# Refining a minibinder against a Streptomyces type III effector protein

The target is a type III effector protein from Streptomyces.

Target sequence: MTRPEALAAVLTDLRAHQVDPGPDGFFTALRHIDLLGHLALRFTADAHHLLSEEIPTTNPAQDALRSSRAAATIGRALAHYTQALPALTKVSDPASRTTINAQLEAIPHHSALRRHLDAAQRTLDEARIELTGAVPPLPTRKASADAKPPATPRPLHRRGL

Starting binder sequence: SEEDDEALEEAIERLRRLLERAERRERELRAASSSSERRSKLNKAPPAVLFLRLNLEWAKLVRGYGSEIKRIVVVYADATLVAMGAILASI

In silico complex, binder last:
Amino acid sequence: MTRPEALAAVLTDLRAHQVDPGPDGFFTALRHIDLLGHLALRFTADAHHLLSEEIPTTNPAQDALRSSRAAATIGRALAHYTQALPALTKVSDPASRTTINAQLEAIPHHSALRRHLDAAQRTLDEARIELTGAVPPLPTRKASADAKPPATPRPLHRRGL
Amino acid sequence: SEEDDEALEEAIERLRRLLERAERRERELRAASSSSERRSKLNKAPPAVLFLRLNLEWAKLVRGYGSEIKRIVVVYADATLVAMGAILASI
């Protein structure tokens, strides 16, 4: 199984098994974290191998960099999954459904759960591109234009958060 | 080393056998009675199949890798076999 094929199989599994509130959702989250952890370990080991052997590919160092960048991107998807766990915990508590006030307080946690899970899948699509796309161009000389400063400062309304 | 190659092949065989058990269990759950009960158990069964398959395919690729990577993959396979074996026993 190639690196793109392994990632595609994991992405298919993520899409087929939703992380819903409750114990089944925690099991699904654990399942997905375990699968992503496997990919991170494999992609790291592949990069080590490509740098340690005489490999009959055109550019082993470039392939190692591609595998390493994909491993780093998998790590970002893992971070999203673990950042979703506090929200999953909140919405999985039966007390979150006992009163109208508890249900209203759970709404932000439902949103945070969805945001992190969606971000994880978008991040994994980036890893697919990294494994199958061209390696980014060489770092260019810094003749690019300076970053524009923000047109307005941040409003002074920050309080307590 | 010849010892690392033998340990890797043993790990591959154990992963393959547990994967066959996991695939059989998944087929049994798909053939089971209530669709709602089947769906709940099928949400819990598939980690063993996919995770074992990915680990088996990785261990096969590692046949061509250096002995240090082979040793790491054998240790990881042993942990995987314990964890996935426990999941399969629970379902």

All structures and binding effects described here are computed, and none has been measured.

## Contacts from the second and third helices and their connecting loop

Step 1 introduces Pro47Asp/Tyr65Thr into the binder, and the variant comes out far behind the starting design in the prediction. Originally, Pro47 in helix 2 rests against target Arg31, while loop residue Tyr65 hydrogen-bonds to target Asp46 and lies against target His49. The variant has no reliably modelled position on the target. Threonine may be too short to replace tyrosine, but the two mutations cannot be judged separately.

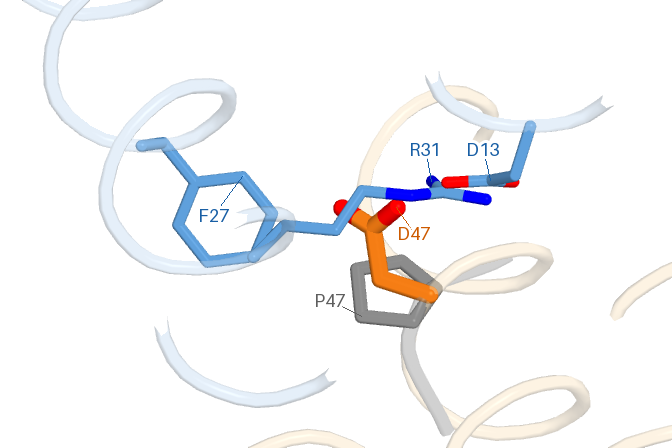
Pro47Asp overlaid on the earlier pose, with the old side chain gray, the new one orange, and target Asp13, Phe27 and Arg31 blue. Here and below, any dashes link polar atoms that lie close in one sampled model; some don't hold up in repeat predictions, and the text doesn't count them.

Step 2, Tyr76Glu, also falls far behind the start. Tyr76 in helix 3 touches target Leu41, and with glutamate there the binder's placement becomes uncertain. In this particular background, the ring's nonpolar contact may be hard to spare.

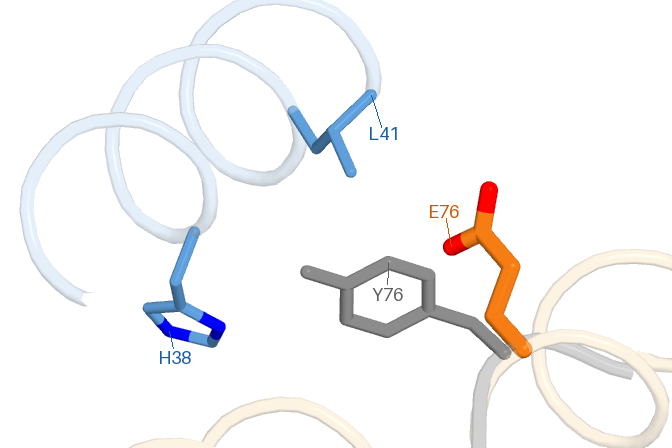
Tyr76Glu overlaid on the earlier pose, beside target His38 and Leu41.

Step 3, Phe51Arg, comes out ahead in the prediction and becomes the running best. Phe51 in helix 2 lies against target Asp34 and Leu35. Arginine keeps both contacts and adds a salt bridge to that aspartate, while binder Tyr76 gains contact with target His38. Pairing with the acid probably outweighs the cost of bringing a positive charge near target Arg31.

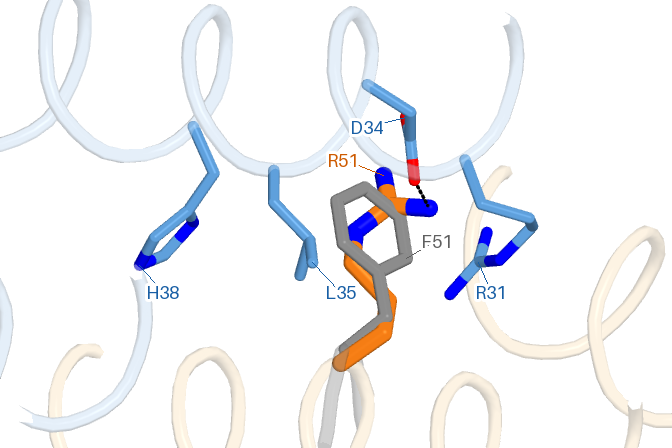
Phe51Arg among target Arg31, Asp34, Leu35 and His38.

In step 4, Glu57Lys/Tyr65Val lands far behind the running best. Glu57 in helix 2 touches target Met1, and Tyr65 engages target Asp46 and His49. Valine cannot supply tyrosine's hydrogen bond, and lysine reverses a charge. Either could matter, but the variant yields no dependable complex to examine.

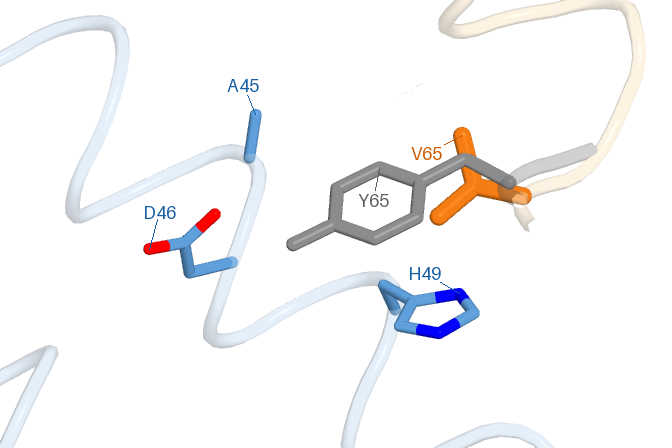
Tyr65Val overlaid on the earlier pose, near target Ala45, Asp46 and His49.

Step 5 tries Leu50His/Leu61Gln, which the prediction puts far behind. In helix 2, Leu50 nestles against target Ala9, Asp13 and Leu35, whereas Leu61 only grazes target Arg42 and Asp46. With both made polar, no clear binding arrangement emerges. Lost packing at position 50 is a plausible cause, though it is not isolated.

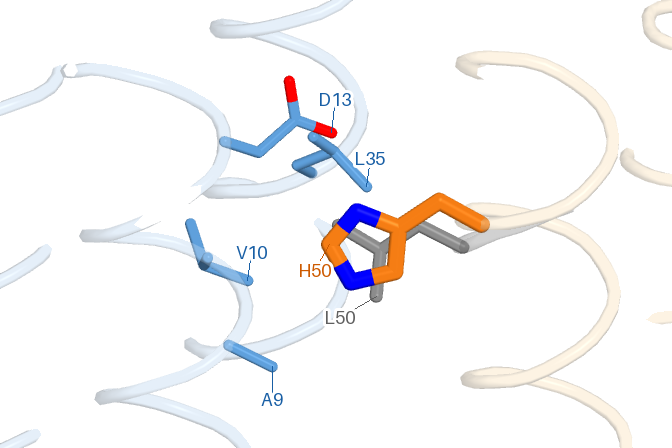
Leu50His beside target Ala9, Val10, Asp13 and Leu35.

With Arg51Gln/Leu54Gly, step 6 comes out far behind. Neutral glutamine cannot reproduce the salt bridge to target Asp34, and glycine removes a side chain that meets target Met1, Ala6 and His38. Glycine may also loosen helix 2. These are inferences from the old contacts, since the variant cannot be placed with confidence.

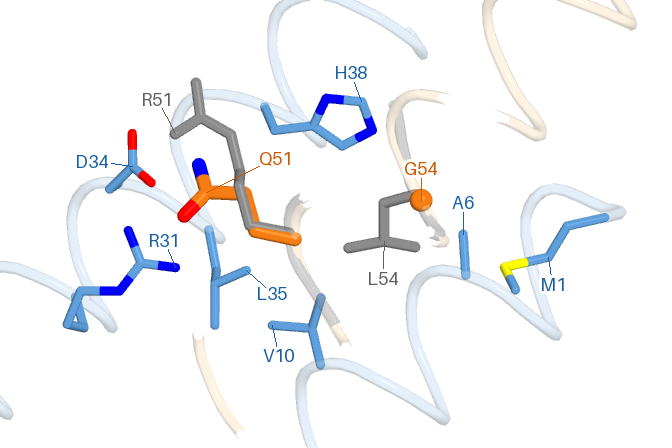
Arg51Gln/Leu54Gly overlaid on the earlier pose, with target residues including Met1, Ala6, Asp34 and His38.

## The target surface around Phe27, Arg31 and Asp34

Step 7, Pro46Glu/Pro47Ala, comes out far ahead in the prediction, and both mutations join Arg51 in the running best. Where Pro46 simply touches target His17, glutamate hydrogen-bonds to it and forms a salt bridge with target Arg31. Ala47 keeps its predecessor's contact with that arginine and also meets target Phe27.

Elsewhere, binder Asn43 reaches target Phe27, and binder Trp58 and Tyr76 gain hydrogen bonds to target Asp46 and His38, respectively, although Leu50 leaves target Ala9. Replacing two rigid prolines may let helix 2 settle more favorably, but neither mutation can take the credit alone.

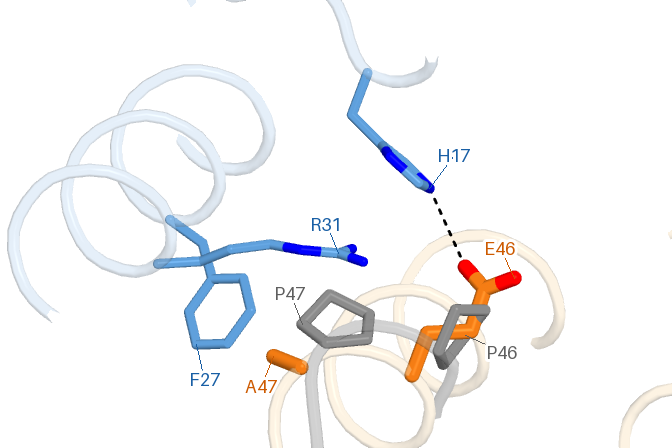
Pro46Glu/Pro47Ala facing target His17, Phe27 and Arg31.

Step 8 makes the reversion Arg51Phe and drops far behind. Phenylalanine still touches target Asp34 and Leu35, but the salt bridge disappears. Binder Asn43 also loses its contact with target Phe27 and its hydrogen bonds to target Thr28 and Arg31. Like step 3, this single mutation suggests that charge pairing at position 51 supplies something packing alone cannot.

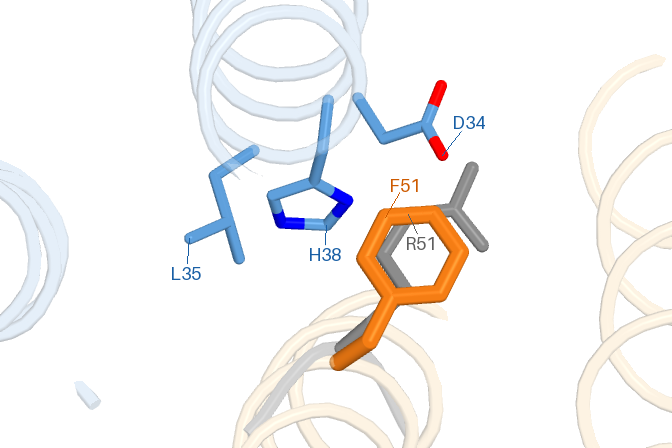
Arg51Phe beside target Asp34, Leu35 and His38.

## The target helix from Phe27 to Leu41 and its neighbors

Step 9 combines Glu68Arg/Tyr76Glu, comes out ahead, and is carried forward as the running best. Position 68 in helix 3 makes no lasting target contact before or after. Glu76 preserves tyrosine's hydrogen bond to target His38 and its contact with target Leu41. Binder Arg51 gains a hydrogen bond to the same histidine, and binder Ile72 reaches the same leucine. In exchange, Glu46 loses its salt bridge to target Arg31, and Arg51 stops packing against target Asp34 while keeping that charge pair.

Tyr76Glu alone falls far behind in step 2, so its effect appears to depend on context. The mutations adopted since then may accommodate it, or Arg68 may offset its added charge. The contacts do not settle which.

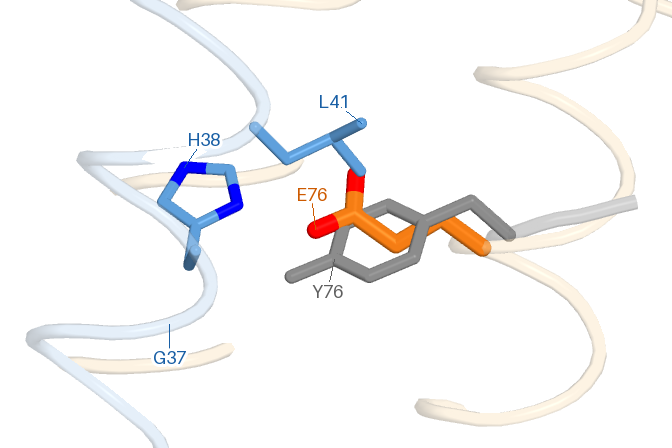
Tyr76Glu next to target Gly37, His38 and Leu41.

In step 10, Asn43Glu comes out behind in the prediction. Asn43 in helix 2 rests on target Phe27 and hydrogen-bonds to target Thr28 and Arg31, with a backbone hydrogen bond to the latter as well. Glutamate touches only target His17. The hydrogen bonds from binder Ser40 to target Asp24 and from binder Arg51 to target His38 also vanish. A short amide that both donates and accepts hydrogen bonds seems to fit here better than a longer acid.

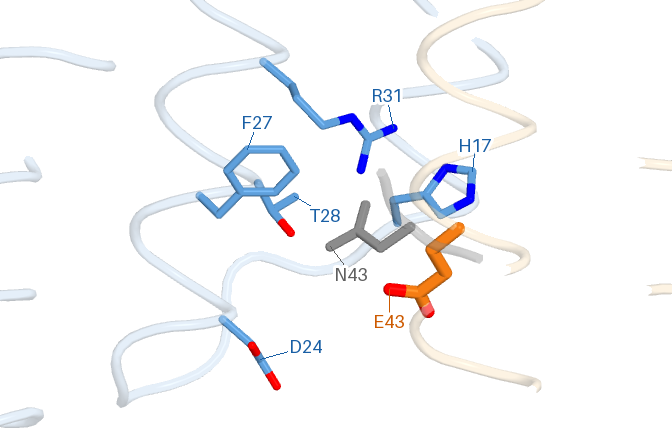
Asn43Glu among target His17, Asp24, Phe27, Thr28 and Arg31.

Step 11, Lys44Thr/Arg51Ser, finishes far behind the running best. Threonine retains lysine's contact from helix 2 to target Phe27. Serine hydrogen-bonds to target Asp34 but gives up the salt bridge and the contacts with target Leu35 and His38. Binder Ser40 and Asn43 lose their bonds to target Asp24 and Thr28. Arginine's length and charge are probably missed, though Thr44 may contribute.

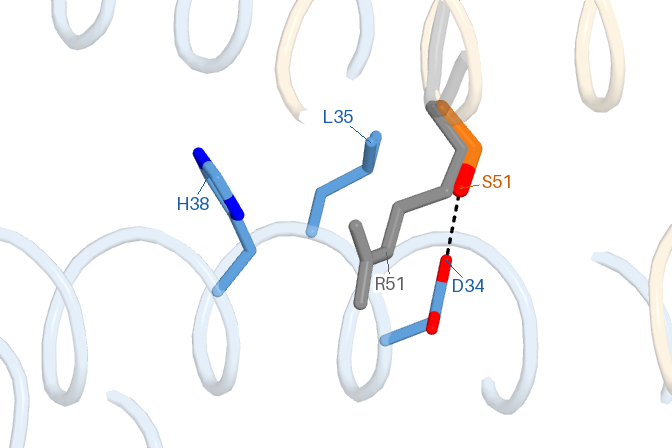
Arg51Ser facing target Asp34, Leu35 and His38.

Step 12 changes the same positions with Lys44Ile/Arg51His, and the prediction again leaves the variant far behind. Isoleucine still meets target Phe27, while histidine lies against target Asp34 and Leu35 without a salt bridge. Hydrogen bonds to target Asp24, Thr28 and Asp46 are lost elsewhere. Shorter and mostly neutral, histidine seems to behave like phenylalanine here, although its effect is not separated from that of Ile44.

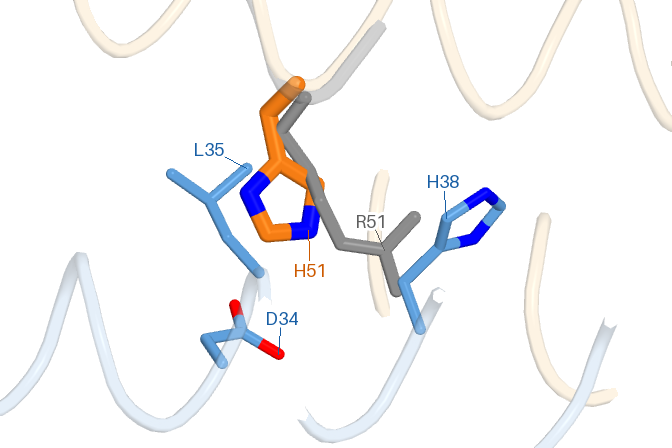
Arg51His near target Asp34, Leu35 and His38.

Arg53Ser/Asn55Trp, in step 13, comes out behind. Both sites are in helix 2, where serine gives up arginine's contact with target Met1. Asn55 hardly reaches target His38, whereas tryptophan hydrogen-bonds to it and presses against both it and target Leu41. However, binder Glu76 loses its bond to that histidine, and binder Ile72 loses the leucine. The bulky ring may be competing with helix 3 for the same surface.

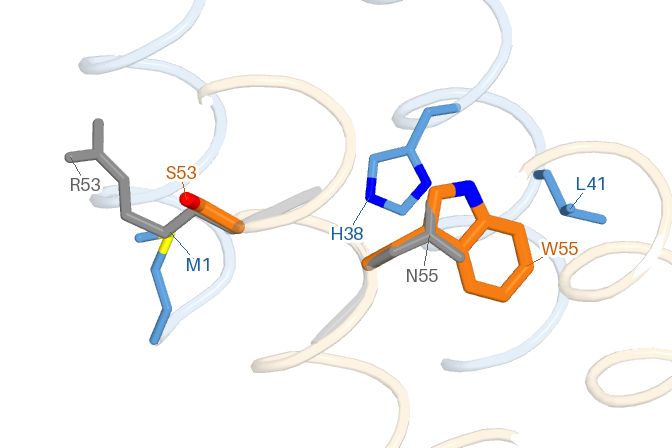
Arg53Ser/Asn55Trp with target Met1, His38 and Leu41.

Step 14 introduces Lys44Gly/Glu76Ala and falls far behind in the prediction. Neither small residue keeps a steady hold on the target, so their predecessors' contacts with target Phe27, His38 and Leu41 disappear. Binder Ser40, Asn43 and Trp58 each lose a hydrogen bond too. Trimming both side chains appears to loosen the wider interface, with each mutation's share unknown.

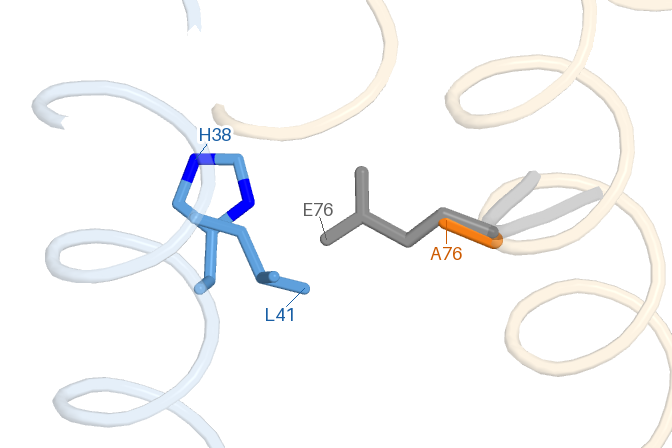
Glu76Ala beside target His38 and Leu41.

## The patch near the target's amino terminus

In step 15, Leu50His/Leu54Tyr comes out far behind the running best. Histidine trades leucine's packing against target Asp13 and Leu35 for hydrogen bonds to target Asp13 and Arg31. Tyrosine stays on target Met1 but shifts from target Ala6 and His38 to Ala9, Val10 and Leu35. Binder Glu57 loses target Met1, while binder Glu46 regains its salt bridge. The contacts alone do not explain so large a setback. One possibility is that stripping water from the new polar groups costs more than their interactions return.

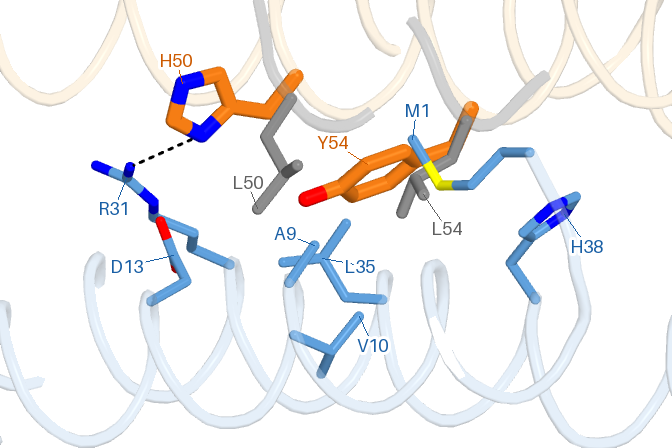
Leu50His/Leu54Tyr with target residues including Met1, Ala9, Val10, Asp13, Arg31 and Leu35.

## The whole interface

The best design overall is that of step 9, which carries Pro46Glu/Pro47Ala/Phe51Arg/Glu68Arg/Tyr76Glu. It comes out far ahead of the start in the prediction, with a confidently modelled interface.

Final binder sequence: SEEDDEALEEAIERLRRLLERAERRERELRAASSSSERRSKLNKAEAAVLRLRLNLEWAKLVRGYGSRIKRIVVVEADATLVAMGAILASI

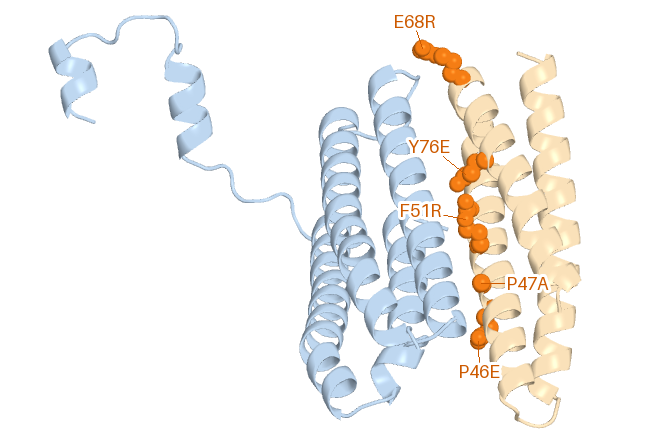
The final complex, with the target pale blue, the binder pale orange, and side chains that differ from the start shown as orange spheres.

The predictions favor a binder that mixes nonpolar packing with well-placed polar partners. The clearest preference is arginine at binder position 51, pairing with target Asp34 and reaching target His38. Near target His17, Phe27 and Arg31, they favor the small amide of Asn43 and the combination of Glu46 and Ala47 in place of prolines. The best design also keeps leucines at 50 and 54, plus Trp58 and Tyr65, aromatics that hydrogen-bond to target Asp46, though none of these is tested alone. Position 76 suits a side chain that bonds to target His38 while touching target Leu41, with glutamate favored only alongside the other adopted mutations.

The predictions disfavor losing the charge at binder position 51 or putting glutamate at 43. Paired mutations also argue, less specifically, against polar residues or glycine at 50 and 54, smaller residues at 65, trimming 44 and 76 together, and bulk at 55 that may displace existing contacts.